# Minibinder design against endoribonuclease YbeY

The starting design was a 66-residue minibinder that sat with its first helix across the strands of its target, endoribonuclease YbeY from Rhodobacterales, and its own strands beside a target loop. Nothing here was measured: all structures and binding outcomes are computational predictions.

Target sequence: MPELVDLVIEDPRWNKTALPALAEQAAELALRHAGIATRDVEIALLACDDARIATLNSAFRGKDNATNVLSWPALDLFPDRPGGAPVRAIPDDPTGAVALGDIAIAFETVMAEAESAGIPADHHILHLILHACLHLLGYDHQIDTDAEIMENLEVRALASAGIGSPY

Starting binder sequence: MERRRFRIVYRYERGGRRGVATFDLELAPDEDWRLQFELRRLSRRADILSVRETEDSVEIEFEPRQ

Predicted structure:
Amino acid sequence: MPELVDLVIEDPRWNKTALPALAEQAAELALRHAGIATRDVEIALLACDDARIATLNSAFRGKDNATNVLSWPALDLFPDRPGGAPVRAIPDDPTGAVALGDIAIAFETVMAEAESAGIPADHHILHLILHACLHLLGYDHQIDTDAEIMENLEVRALASAGIGSPY
Amino acid sequence: MERRRFRIVYRYERGGRRGVATFDLELAPDEDWRLQFELRRLSRRADILSVRETEDSVEIEFEPRQ
Repeated sequence: MPELVDLVIEDPRWNKTALPALAEQAAELALRHAGIATRDVEIALLACDDARIATLNSAFRGKDNATNVLSWPALDLFPDRPGGAPVRAIPDDPTGAVALGDIAIAFETVMAEAESAGIPADHHILHLILHACLHLLGYDHQIDTDAEIMENLEVRALASAGIGSPY
Repeated sequence: MERRRFRIVYRYERGGRRGVATFDLELAPDEDWRLQFELRRLSRRADILSVRETEDSVEIEFEPRQ
């Protein structure tokens, strides 16, 4: 069993979801479609509520929709220029698995979004964690060219899991 | 000065050679969850040898399991 994601559930409502399996699947899809062999990496995931994620985002709030999921990359893999490819020289870690970073996901907002969009909660959860994992891997969507690259990756990854485009 | 400094000293052995890796973190009080994740990650292959706390810093030393 691959153990890419270290998951802590702070809000017990997450226990009624398939979050542990979805998180592992999302991380694997992100690594595979970003061209990184799975092994010796680890992602931290905090499954919380809206109130918790709002307090976590206070210092780094720069986007209107950042309340469903947040990510903190541990590595600077972002390209030097718009439209460039992320850096792929992930360093060796003598401690074992390289920490890629941390993700927090908020229950109420995520579930409300899935309901409003009329899509299965599992599909929305998988997509959001995949999205956050790609951020940890140096993808961004602040500008149109970067956004297109990242969204095409997400669509391809979700399609490989039998899930239609969220775009 | 709300942020606390954490220094992790990670002792390891690879191919019969010994080495030391040092990681520095500066965390706000509400960022303790990030430290807990890091401690769990490092504890997979090592044990905490010591914890030294001063007024505004904490040093955590790891030693690899035999």

From the binder's helix, W33 and F37 rested on a largely nonpolar target surface that included V8, L46, L56 and W72. Binder arginines R34, R40, R41 and R44 formed salt bridges with target acids, while binder Y10, Y12, R14, F23 and L42 lay against P94 or T95 in the target loop. This design was the initial lead, and each mutant was made from the current lead and compared with it.

1. R44I/R45K changed neighboring arginines in the binder's helix. R44 had formed salt bridges with target D6 and E42, while R45 only grazed target T95, G96 and A97. The pair appeared highly detrimental to predicted binding and was dropped. The mutant could not be placed reliably on the target. Isoleucine cannot pair with acids, a plausible cause, though the effects of the swaps were not separated.

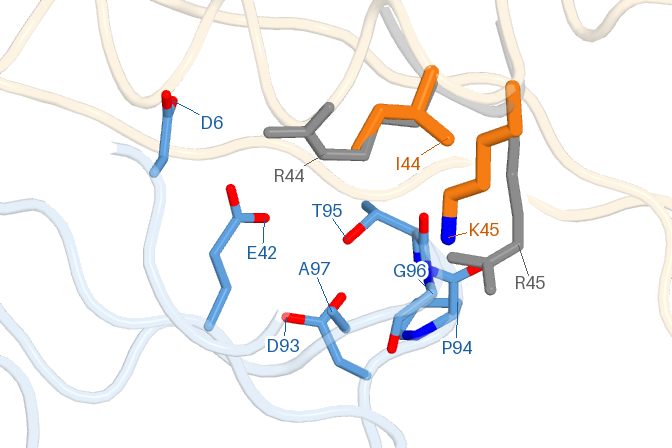
R44I/R45K laid onto the earlier design's pose, with old side chains gray, new ones orange and target residues, including D6, E42 and T95, blue. Throughout, dashed lines are the polar contacts of just the one model drawn; the text counts only contacts that most of the models share.

2. R44K changed only the binder arginine that bridged target D6 and E42, keeping its charge. This mutant was predicted to underperform the current lead and was set aside. Its position on the target was uncertain. Charge alone seemed insufficient, perhaps because arginine's broad guanidinium group can span neighboring acids more readily than lysine's single amine.

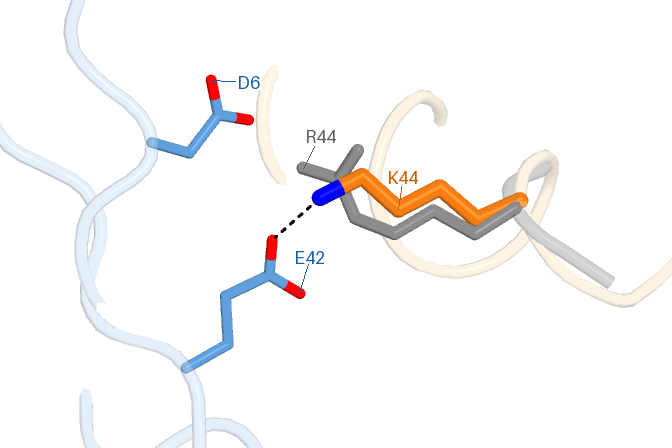
R44K beside target D6 and E42.

3. W33F replaced the binder helix tryptophan that lay against target L46, L56, W72 and D102. With this swap, predicted binding was enhanced, and the mutant became the current lead. F33 kept the nonpolar partners but no longer touched D102, and the backbone of binder D30 gained a hydrogen bond to target R52. The smaller ring may have fitted the hydrophobic patch while letting the preceding binder loop settle closer.

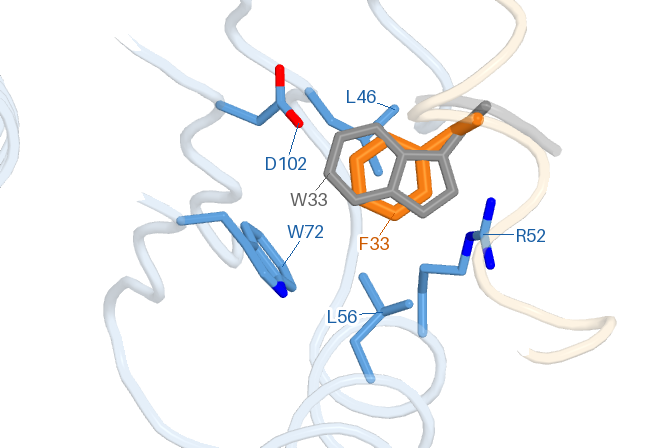
W33F among target L46, R52, L56, W72 and D102.

4. E31I put a branched hydrophobe in a binder loop, where glutamate had only brushed target A59 and F60. Relative to the current lead, predicted binding deteriorated sharply, so E31 stayed. No dependable binding arrangement emerged, and the glutamate's faint contacts did not explain so large a loss.

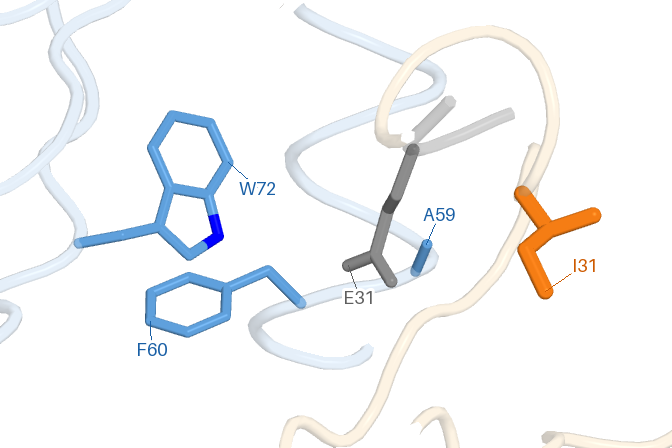
E31I laid onto the earlier design's pose, near target A59, F60 and W72.

5. P64V replaced a proline in the binder's fourth strand that had no consistent contact with the target. The swap appeared inconsequential for predicted binding and was not kept. Binder V64 and R45 both came to rest on target T95, while binder F23 lost touch with it. Contacts around this threonine seemed to have been traded without net benefit.

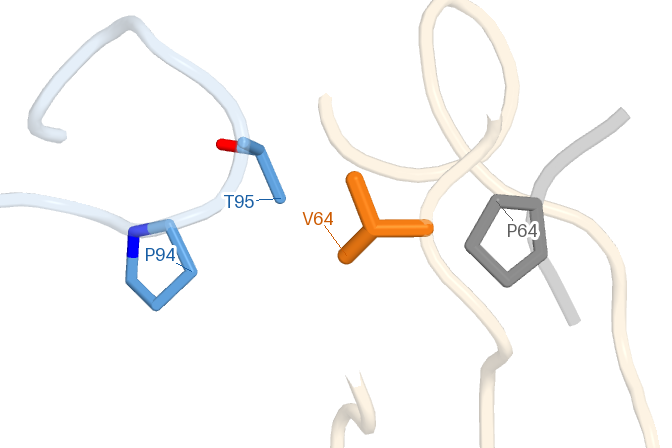
P64V beside target P94 and T95.

6. R14F placed an aromatic ring in the binder's first strand, where arginine had leaned on target P94. The mutant's modelled binding fell short of the current lead's, and it was discarded. F14 still met P94 and also reached target D92. A nonpolar ring is probably a poorer neighbor than a positive side chain for this acidic loop, even when it adds contact.

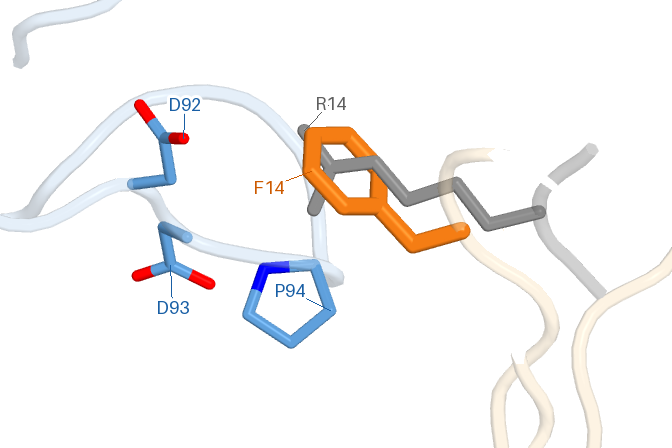
R14F beside target D92, D93 and P94.

7. R40L/R44P removed arginines from the binder's helix: R40 had lain against target D6 and formed a salt bridge with it, and R44 had paired with target D6 and E42. With both swaps present, predicted binding was greatly diminished, and neither was kept. The mutant found no convincing position. Lost charge pairing and proline's tendency to break helices were both plausible causes, and could not be told apart.

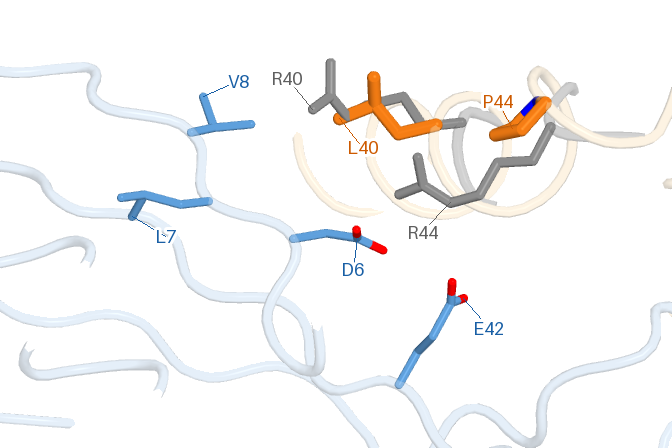
R40L/R44P near target D6, L7, V8 and E42.

8. A21G removed a methyl group from the binder's second strand, at a residue that had skimmed target P94 and T95. Predicted binding remained about level with the current lead, which was retained. G21 made no lasting contact. Elsewhere, binder Y10, E31 and R34 gained packing against target P94, W72 and D102 respectively, while binder F23 left target T95. The methyl group apparently contributed little.

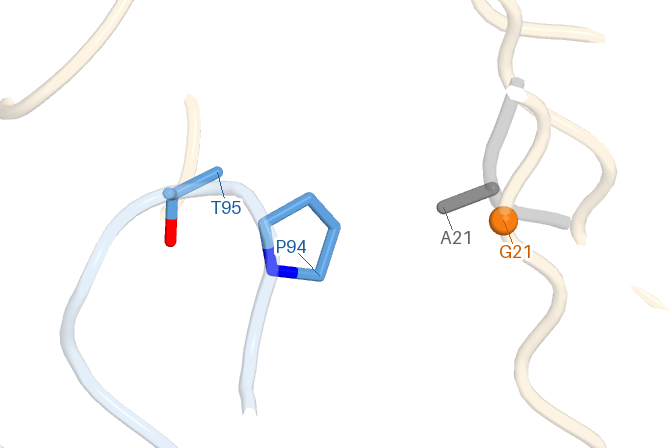
A21G near target P94 and T95.

9. F37Y added a hydroxyl to the binder helix ring that nestled among target D6, V8, A44, L45 and L46. The swap appeared severely detrimental to computed binding and was rejected. There was no trustworthy placement from which to read new contacts. This mostly nonpolar site likely had neither room for the hydroxyl nor a well-placed partner to offset the cost of burying it.

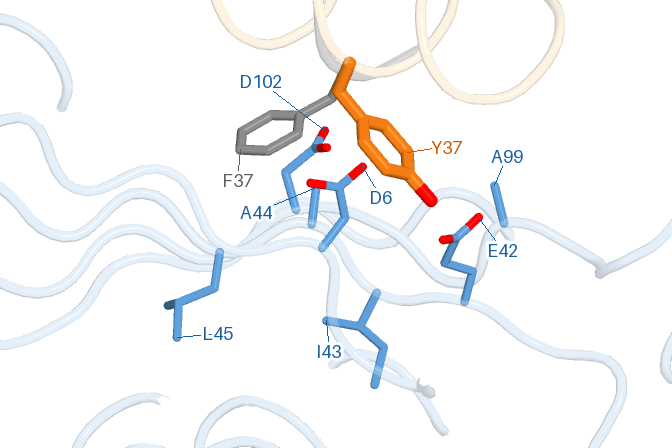
F37Y with nearby target residues, including D6, A44 and L45.

10. E31R reversed the charge of the binder loop glutamate at the fringe of target A59 and F60. The mutant was predicted to underperform the current lead by a wide margin and was dropped. Its placement was unresolved. Since isoleucine had also fared badly, glutamate may have supported the loop's shape or the charge balance of this arginine-rich binder, although the contacts established neither.

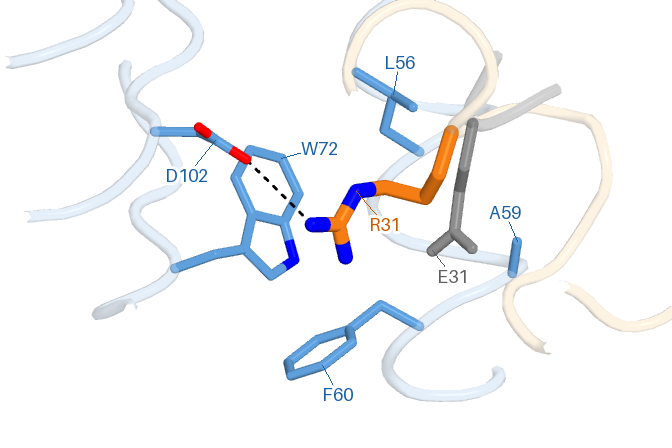
E31R with nearby target residues, including A59, F60 and W72.

11. L35I altered a binder helix residue that had no regular contact with the target. In its presence, modelled binding appeared enhanced, and it joined W33F in the current lead. I35 did not engage the target either. However, binder E31 gained packing and a hydrogen bond with target W72, and binder F23 met target A74, while binder Y10, F23 and L42 lost their packing on target T95. The benefit was presumably indirect, perhaps from a shift in how the helix sat within the binder.

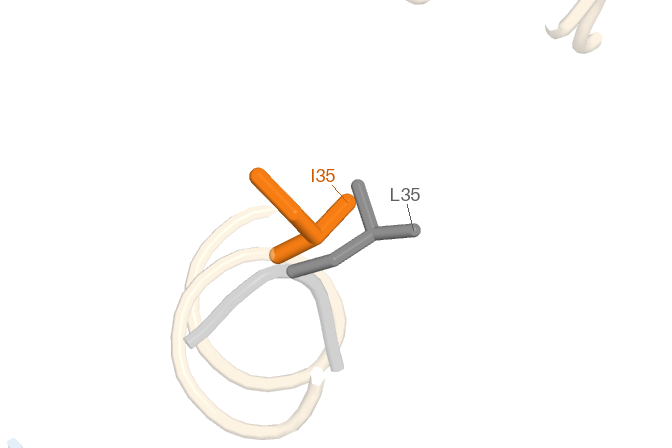
L35I, with no target residue close enough to be drawn.

12. R45I replaced a binder helix arginine that by now lay against target P2, T95 and A97 and formed a salt bridge with target E42. Against the current lead, predicted binding deteriorated steeply, so R45 stayed. The mutant had no well-defined bound position. A short, uncharged side chain would forfeit both the salt bridge and arginine's reach, which probably accounted for the loss.

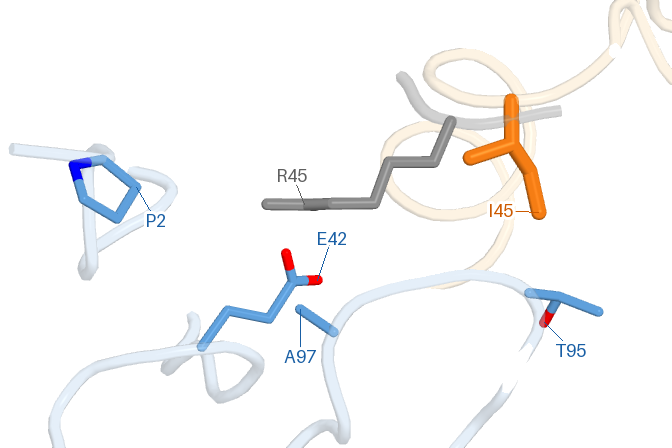
R45I among target P2, E42, T95 and A97.

13. F23R/D30P changed the binder's second strand and a loop. F23 had rested on target A74, while D30 touched target T55 and hydrogen-bonded through its backbone to target R52. The pair appeared detrimental to predicted binding and was not adopted. R23 only grazed target A74 and A99, and P30 kept the backbone bond but touched target A59 instead of T55. Looser strand packing or a stiffened loop could have been responsible.

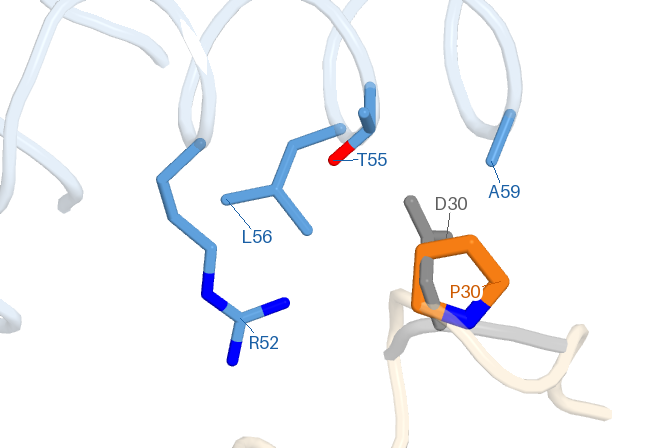
D30P beside target R52, T55, L56 and A59.

14. R14K/F23R changed the binder's first and second strands. R14 had lain against target P94 and hydrogen-bonded to its backbone, and F23 had touched target A74. This mutant was predicted to outperform the current lead, and both swaps were carried forward. K14 and R23 made the same contacts as their predecessors, leaving the gain unexplained and attributable to neither alone. The result did suggest that D30P had been the liability in the previous mutant, without proving it.

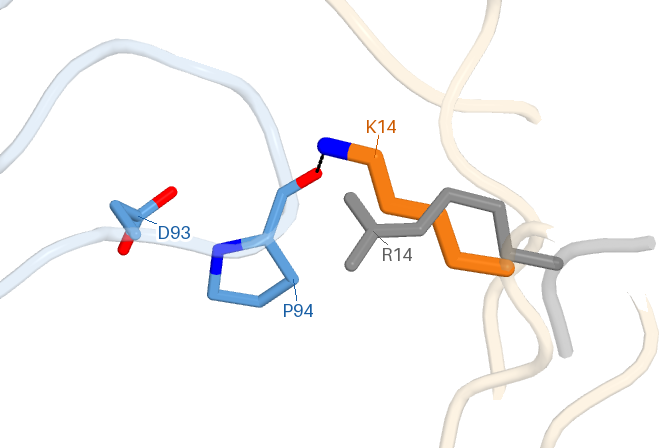
R14K beside target D93 and P94.

15. L42V shortened a binder helix residue that by then had only marginal contact with target T95. With valine there, predicted binding appeared essentially unaffected, and leucine was retained. V42 did settle against T95, but as with P64V, a new contact with this threonine seemed to be worth little.

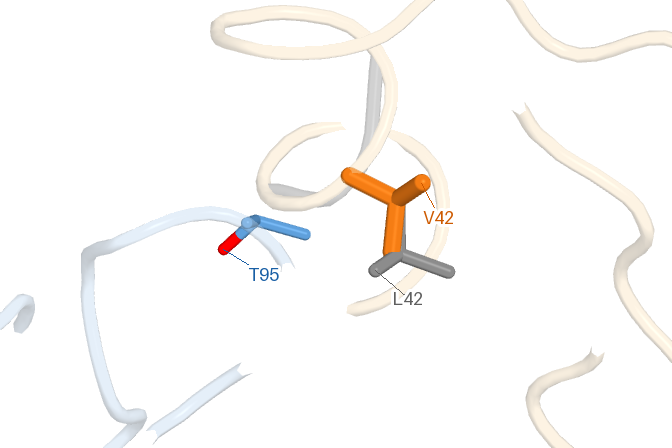
L42V beside target T95.

16. D30V replaced the binder loop aspartate whose backbone hydrogen-bonded to target R52. Relative to the current lead, predicted binding improved, and the swap was kept. V30 preserved that bond and added packing against target T55 and L56, although binder E31 lost its contacts with target W72. Valine probably extended the hydrophobic patch around binder F33, without the backbone constraint of the proline tried earlier.

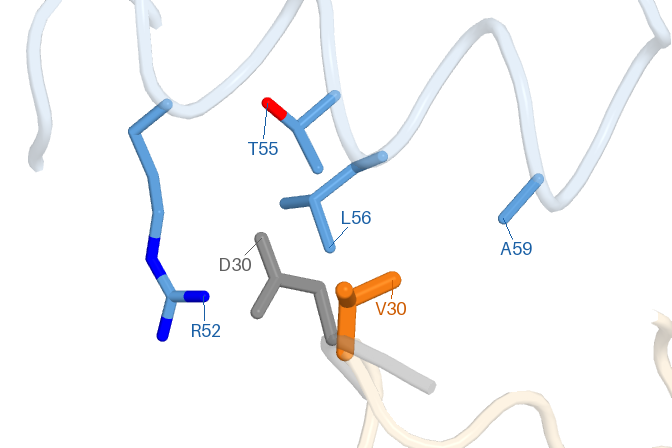
D30V beside target R52, T55, L56 and A59.

The best design overall carried R14K/F23R/D30V/W33F/L35I. It was predicted to bind far better than the starting design, and its interface was modelled with confidence.

Final binder sequence: MERRRFRIVYRYEKGGRRGVATRDLELAPVEDFRIQFELRRLSRRADILSVRETEDSVEIEFEPRQ

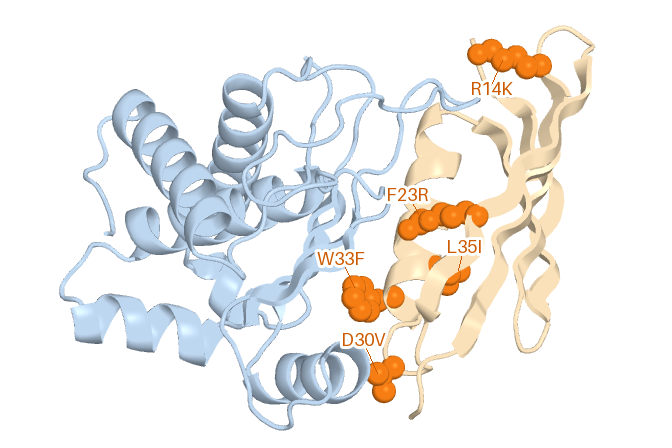
The whole final complex, with the target pale blue, the binder pale orange and side chains that differ from the start as orange spheres.

For this target, the predictions favor a binder helix that combines a nonpolar center with arginines directed at the surrounding acids. Phenylalanine suits binder position 33, against target L46, L56 and W72, and position 37, against target V8, A44, L45 and L46. Valine at binder position 30 extends that surface to target T55 and L56 while its backbone bonds to target R52. Arginine is favored at binder positions 44, facing target D6 and E42, and 45, facing E42. Binder R34, R40 and R41 pair with target D102, D6 and D93 respectively, though none was tested alone.

Beyond that core, the predictions favor binder E31 and I35, for reasons the contacts leave unclear, and a positive residue at position 14, with K14 and R23 supported as a pair. They argue against a hydroxyl on the ring at binder position 37, the bulkier tryptophan at 33, phenylalanine at 14, isoleucine or arginine at 31, isoleucine at 45, and even a swap as conservative as lysine at 44. Extra packing on target T95 brought no predicted gain.